# Side-chain requirements for a minibinder against a Rieske domain

This site on a Rieske domain-containing protein from Bacteria candidate phyla mixes acidic side chains with exposed nonpolar groups and loop backbone. A partner has to cover the nonpolar surface without depriving the neighbouring polar groups of hydrogen bonds. Here the partner is a helical minibinder of 84 residues.

Target sequence: MARVKVLELAALPPGQAALVSVEGQDVALFHRGNEIFAIGNTCPHQGGNLADGFIEGTIVTCPLHGWEFDLPSGACMTIPGESVPRYAVTVEDGAVFLEEAP

Starting binder sequence: DFEIVRRYLGRRFRGDLRRMRRYFIRAAEHFARVVKRELGISDEEQRRLLERLLEPFRNARSLDDYTRAHLRMFEILAEFRRRR

In silico complex, binder last:
């Protein structure tokens, strides 16, 4: 997908998560330290919302069945071989932009 | 799913049961807040839900205990959502 503005940086304070929709895809954003991570919001197990997950470090725990995902990569840490899409994030002029990771 | 979760928790926490306990207490607090927001329940209902979520961890002493408690926490959350 092309680079898309999804929200103002001020709307995603450090330590918080947000859910956005980009071209029909739900994407969860996580502001951790000086970085923002973006992964597909829908847990592949049974559709839990990862934006509502519990976050420690760079790992998010799905609220439905506790599957855990690595924010930098989108990889499921609980079930090898499972993942959610990862999106590249840029911040420019106080705005947050997404595009699909390579 | 017990063995899958047990293996993961063992890798993540490397036998540090105190860190694991603190992590799950914080997770339970978070998920109770999520359910409160999701279902519009009262503060009292949220506190009672949290008490239920923490009960399996109260006497946990091993990786196996924490694995069972972790799985039980999500069963409790699912049961609570179904009753609404």
């Amino acid at each position: 997908m092309a680079r898309v503005k999804v929200l103002e940086l001020a709307a995603l304070p450090p330590g918080q998560a947000a859910l956005v929709s980009v071209e029909g895809q739900d994407v969860a954003l996580f502001h951790r330290g000086n970085e923002i991570f973006a992964i597909g919001n829908t847990c592949p197990h049974q559709g839990g919302n990862l934006a509502d997950g519990f976050i420690e470090g760079t790992i998010v725990t799905c609220p439905l069945h506790g599957w855990e995902f690595d924010l930098p990569s989108g990889a499921c840490m609980t079930i090898p071989g499972e993942s959610v899409p990862r999106y590249a994030v840029t911040v420019e002029d106080g705005a947050v932009f997404l595009e699909e990771a390579p | 799913d017990f063995e899958i979760v047990r293996r993961y928790l063992g890798r993540r926490f490397r036998g540090d049961l105190r860190r694991m306990r603190r992590y799950f207490i914080r997770a339970a607090e978070h998920f109770a807040r999520v359910v409160k927001r999701e279902l519009g329940i009262s503060d009292e209902e949220q506190r009672r839900l949290l008490e239920r979520l923490l009960e399996p961890f109260r006497n946990a002493r091993s990786l196996d205990d924490y694995t069972r408690a972790h799985l039980r926490m999500f069963e409790i959350l699912a049961e609570f959502r179904r009753r609404r």

All structures and binding outcomes are predictions, untested by experiment. Each trial mutates the template, meaning the best binder so far, and is judged against it.

## The strand face and its flanking loops

Trial 1 changes binder Arg12 to Asn and Tyr23 to Leu. Arg12 forms salt bridges with target Glu56 and Glu68, while Tyr23 rests on target Phe54 and Glu56 and hydrogen-bonds to Thr61 and Glu68. Computed binding goes down sharply. No reliable complex emerges; lost charge pairing is a plausible cause, but the mutations cannot be separated.

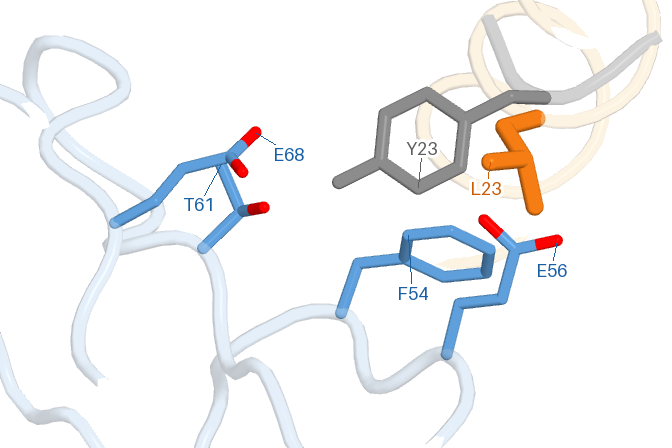
Tyr23 to Leu, overlaid on the template's pose, with the old side chain gray, the new one orange, and target Phe54, Glu56, Thr61 and Glu68 blue. These views use one predicted model apiece and draw its polar contacts as dashes; a bond that most other predictions lack is treated as absent in the text.

Trial 2 changes Tyr8 to Leu and His70 to Asp. Tyr8 hydrogen-bonds to target Glu68 and lies against Met77 and Thr78; His70 only grazes target Gly66. The predicted effect is strongly negative, and the binder's placement becomes uncertain. Leucine cannot supply the hydrogen bond, and aspartate may be repelled by the acidic surface.

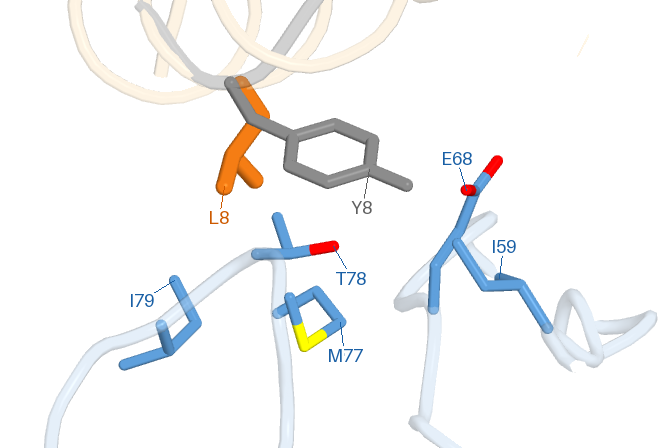
Tyr8 to Leu, overlaid on the template's pose beside target Glu68, Met77 and Thr78.

Trial 3 changes Phe31 to Ile, replacing a ring that spans target Gly53, Phe54, Thr61, Cys62 and Pro63. The modelled interface deteriorates severely, leaving no dependable pose. A shorter, β-branched side chain probably cannot cover this broad patch.

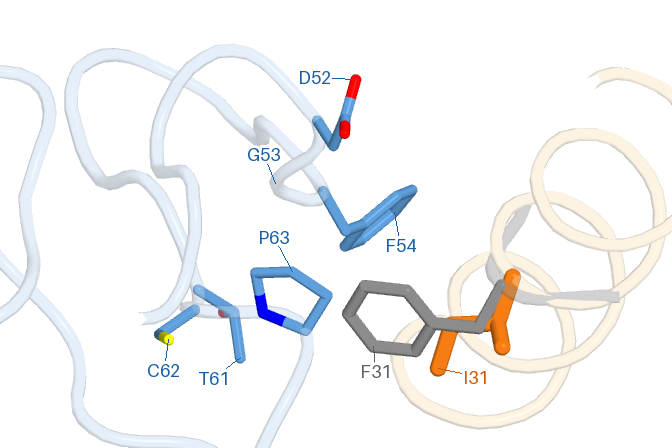
Phe31 to Ile, overlaid on the template's pose beside target Phe54, Thr61 and Pro63.

Trial 4 changes Arg12 to Phe, at the target glutamates, and Phe31 to Tyr, on the same broad patch. The pair is predicted to impair binding greatly. Without a trustworthy pose, lost salt bridges and a poorly accommodated hydroxyl both remain possible causes.

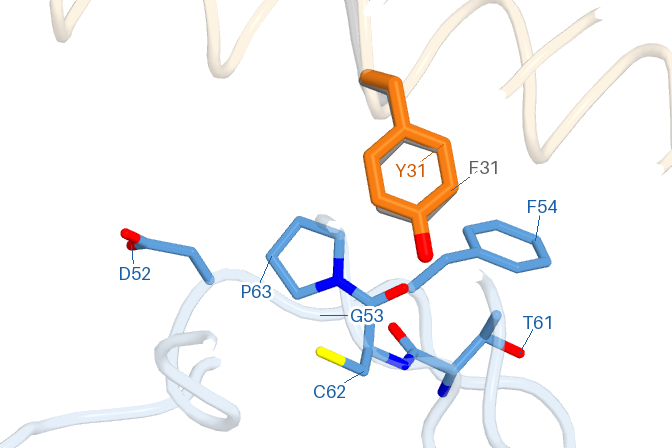
Phe31 to Tyr, overlaid on the template's pose beside target Gly53, Phe54 and Cys62.

Trial 5 changes Tyr23 to His, replacing the phenol that reaches target Thr61 and Glu68. Computed binding goes up markedly, and this variant becomes the template. His23 still lies against target Phe54 and Glu56 but now hydrogen-bonds to Glu56. The smaller polar ring seems to fit this space better.

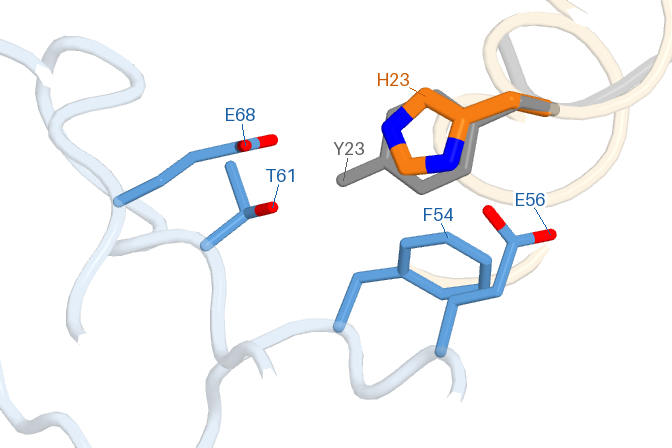
Tyr23 to His, with target Phe54, Glu56, Thr61 and Glu68.

## The binder's amino terminus and the target's Pro63 loop

Trial 6 changes Asp1 to Met and Glu29 to Arg; neither original residue touches the target consistently. The predicted effect is positive, and both mutations are carried forward. Met1 meets target Ile79, while Arg29 makes no lasting contact. Binder Arg81 gains packing on target Leu64, and binder Arg11 loses its hydrogen bond to the target Met77 backbone. Added packing or a more positive charge facing the acidic site could explain the gain.

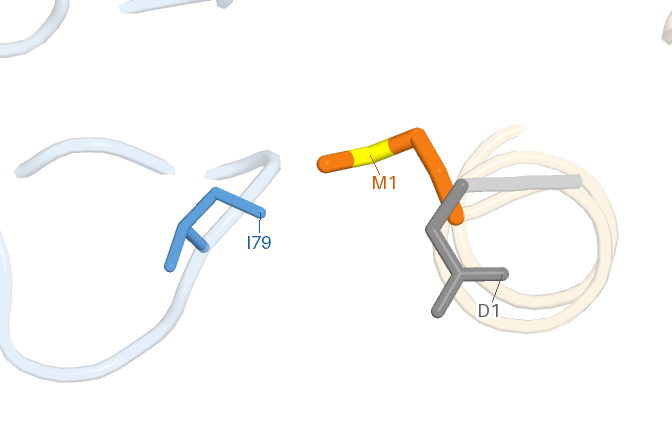
Asp1 to Met, with target Ile79.

Trial 7 changes Ala27 to Gln and Phe74 to Arg. Ala27 sits on target Phe54, and Phe74 covers the target loop from Pro63 to Gly66. Computed binding drops steeply. Gln27 reaches target Phe54 and Thr61, and Arg74 hydrogen-bonds to the backbone of target Cys62, Pro63 and Leu64. These bonds may not repay the loss of aromatic cover, although burying glutamine could also be costly.

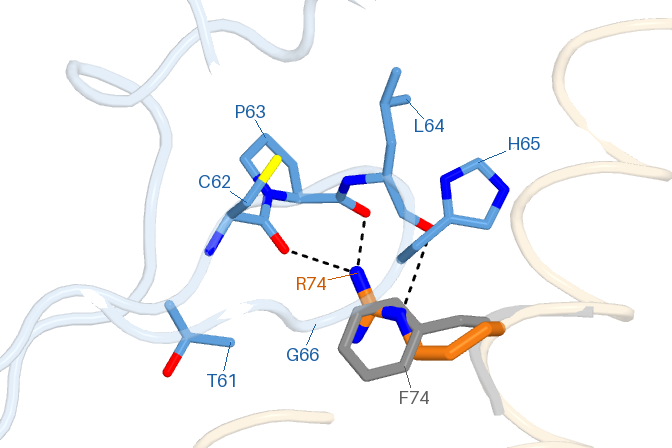
Phe74 to Arg, with target Cys62, Pro63, Leu64 and His65.

Trial 8 changes Phe31 to Leu, between target Phe54 and Pro63, and His70 to Val, at the edge of target Gly66. The modelled interface deteriorates badly, with no well-defined docking. Leucine may underfill the ring's space, but valine's share is unknown.

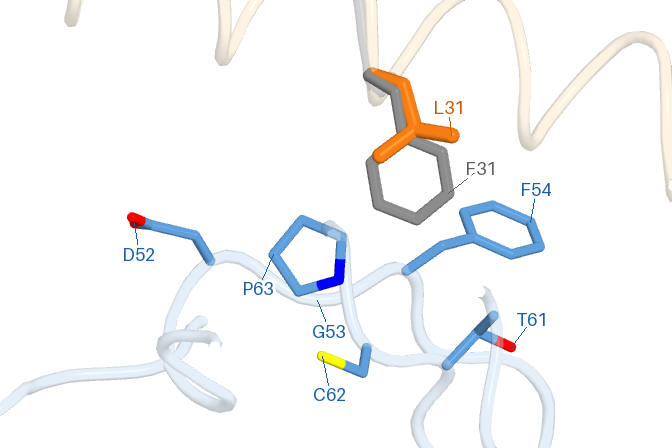
Phe31 to Leu, overlaid on the template's pose beside target Phe54, Thr61 and Pro63.

## The target's glutamates and Phe54

Trial 9 changes Arg12 to Tyr and His23 to Tyr. Arg12 pairs with target Glu56 and Glu68, and His23 hydrogen-bonds to the former. The predicted effect is heavily negative. Tyr12 merely rests on target Glu56, Tyr23 bonds to target Thr61, and binder Tyr8 loses its bond to target Glu68. Undoing trial 5 probably contributes, as may the missing salt bridges.

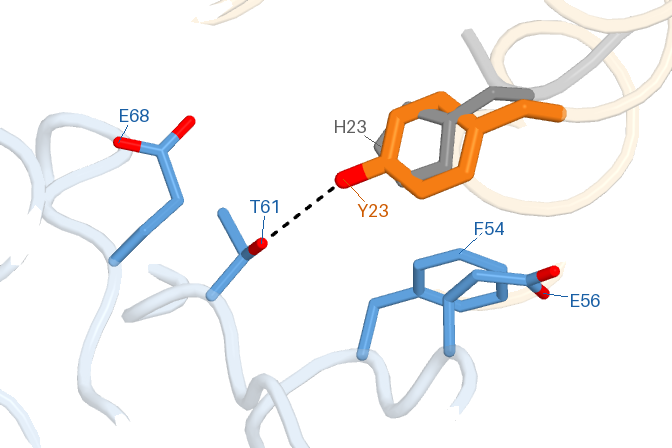
His23 to Tyr, with target Phe54, Glu56, Thr61 and Glu68.

Trial 10 changes Arg12 to Val and Arg26 to Phe. Both arginines pair with target Glu56, and Arg26 also leans on target Phe54. Computed binding falls a long way, and no credible pose remains. The likely reason is that the target glutamates lose their countercharges.

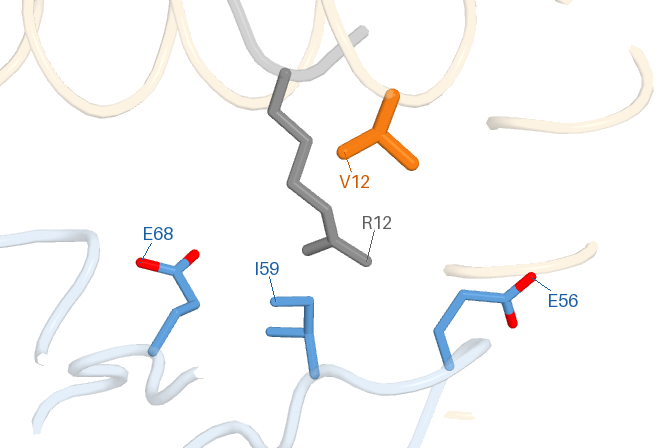
Arg12 to Val, with target Glu56, Ile59 and Glu68.

Trial 11 changes Ala27 to Gly, removing the methyl group against target Phe54. This is predicted to impair binding severely. Gly27 scarcely reaches that ring, and binder Arg12 leaves target Ile59, although binder His23 gains a hydrogen bond to target Glu68. Glycine probably leaves a gap and destabilizes the second helix.

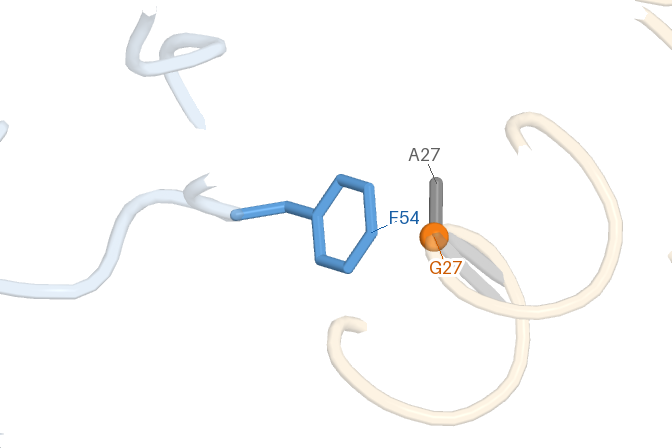
Ala27 to Gly, with target Phe54.

## The rim and the surface near target Asp52

Trial 12 changes Arg7 to Pro and His70 to Asn. Arg7 has no persistent target contact, and His70 brushes target Gly66. The modelled interface improves, and both mutations enter the template. Neither new residue engages the target, though binder Ile4 picks up packing on target Ile79. The contacts do not clearly explain the gain, especially as proline usually disturbs helices.

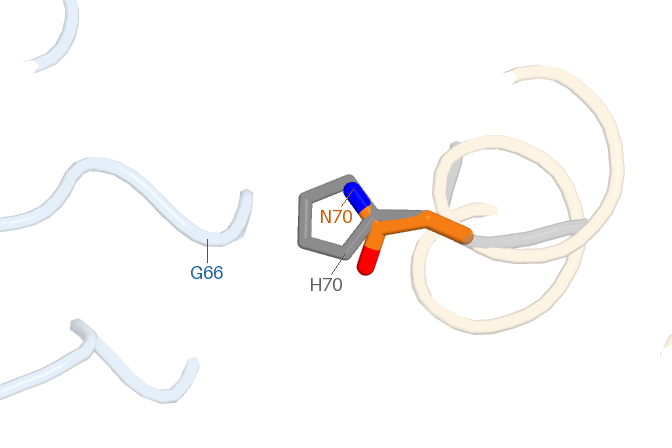
His70 to Asn, with target Gly66.

Trial 13 changes His30 to Ile and Arg81 to Phe. His30 hydrogen-bonds to the backbone of target Asp52 and Gly53, while Arg81 lies on target Leu64. Computed binding goes down sharply. Ile30 touches only target Phe54, Phe81 stays on target Leu64, and binder Glu38 comes near the like-charged target Asp52. The lost backbone bonds seem the likeliest cause, though they are not tested alone.

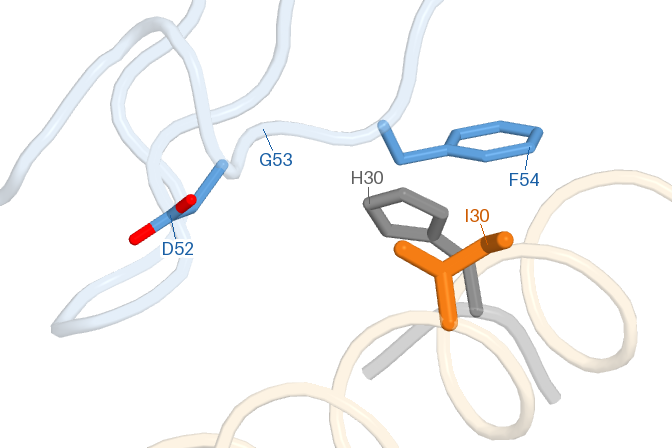
His30 to Ile, with target Asp52, Gly53 and Phe54.

Trial 14 changes Ala27 to Met and Phe31 to Leu, at positions one helical turn apart that both contact target Phe54. Computed binding is about level, and the template stays. Leu31 touches only target Pro63, while Met27 covers target Phe54 and Thr61. Methionine may fill space that leucine vacates, which would explain the contrast with trial 8, although those variants also differ at binder positions 7 and 70.

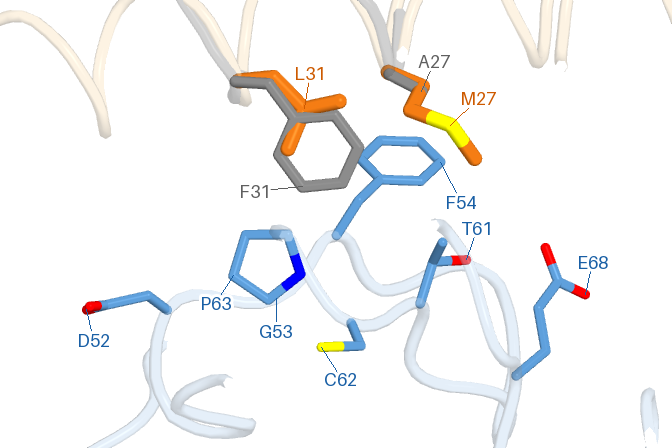
Phe31 to Leu and Ala27 to Met, with target Phe54, Thr61 and Pro63.

Trial 15 changes Arg37 to Glu, reversing a charge that pairs with target Asp52. The predicted effect is roughly neutral, and the mutation is not kept. Glu37 finds no stable partner. The original salt bridge is probably exposed to water and worth little.

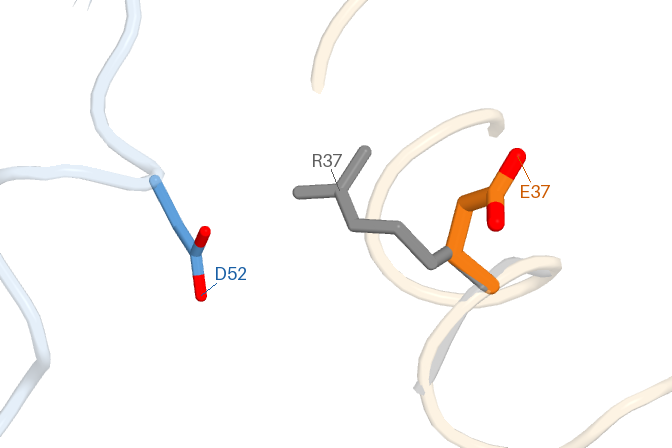
Arg37 to Glu, with target Asp52.

## The target's Met77 loop and Leu64

Trial 16 changes Tyr8 to Gln, replacing the ring against target Glu68, Met77 and Thr78. Computed binding goes down. Gln8 keeps the hydrogen bond to target Glu68 but packs only against Met77, suggesting that the ring's surface matters in its own right.

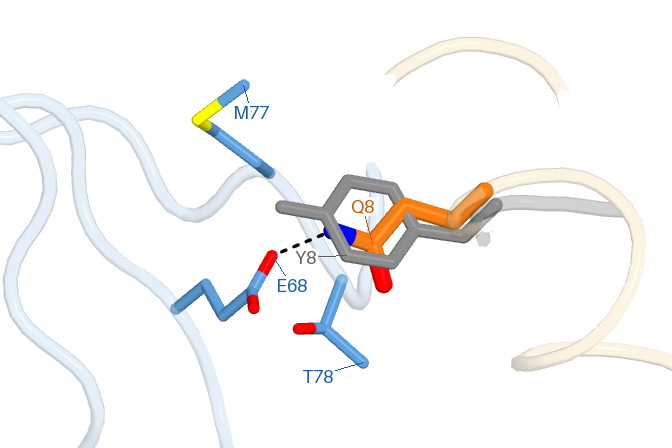
Tyr8 to Gln, with target Glu68, Met77 and Thr78.

Trial 17 changes Arg11 to Trp and Arg81 to Met. In this template Arg11 has no regular target contact, and Arg81 touches target Leu64. The pair is predicted to impair binding. Trp11 reaches target Met77, but Met81 disengages and binder Glu38 approaches target Asp52. The lost contact and possible repulsion may outweigh the new packing.

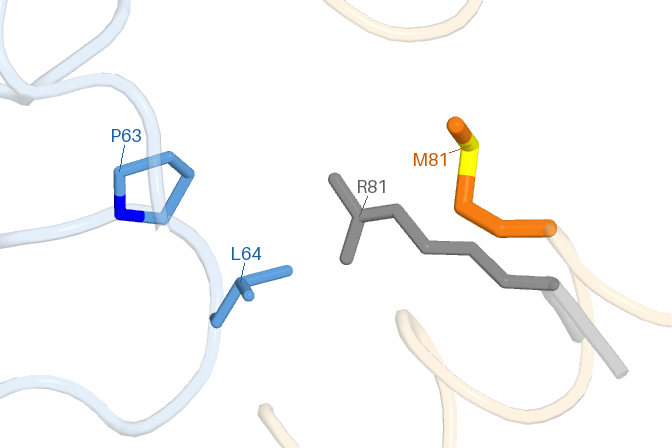
Arg81 to Met, with target Pro63 and Leu64.

## The whole interface

The best design is the trial 12 variant, whose predicted binding is far better than the starting binder's. It carries Asp1 to Met, Arg7 to Pro, Tyr23 to His, Glu29 to Arg and His70 to Asn, and its interface is modelled with confidence.

Final binder sequence: MFEIVRPYLGRRFRGDLRRMRRHFIRAARHFARVVKRELGISDEEQRRLLERLLEPFRNARSLDDYTRANLRMFEILAEFRRRR

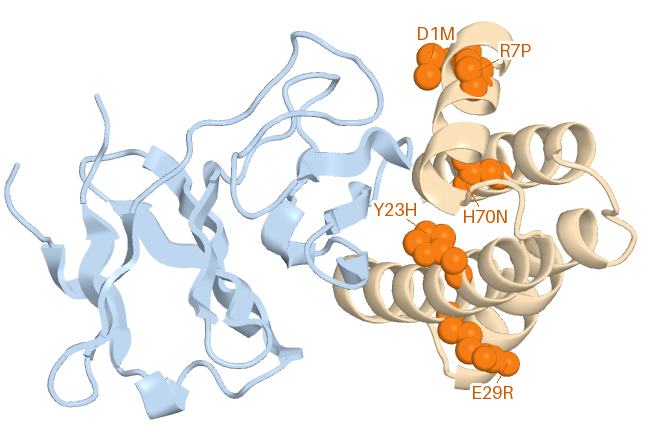
The final complex, with the target pale blue, the binder pale orange and side chains that differ from the start as orange spheres.

The predictions favor aromatic cover of the target's nonpolar patches: binder Phe31 between target Phe54 and Pro63, binder Tyr8 against target Glu68, Met77 and Thr78, and probably binder Phe74 on the target's Pro63 loop. Beside target Phe54, they prefer histidine to tyrosine at binder position 23 and alanine to glycine at 27, with Met27 plus Leu31 as a comparable alternative.

They also favor keeping binder Arg12 and Arg26 at the target glutamates and binder His30 at the backbone of target Asp52 and Gly53, although that evidence comes from paired mutations. The charge at binder position 37 appears dispensable. The changes to avoid are shrinking Phe31 without filling the space, replacing the central arginines with uncharged residues, and trading the aromatic rings at binder positions 8 and probably 74 for flexible polar side chains.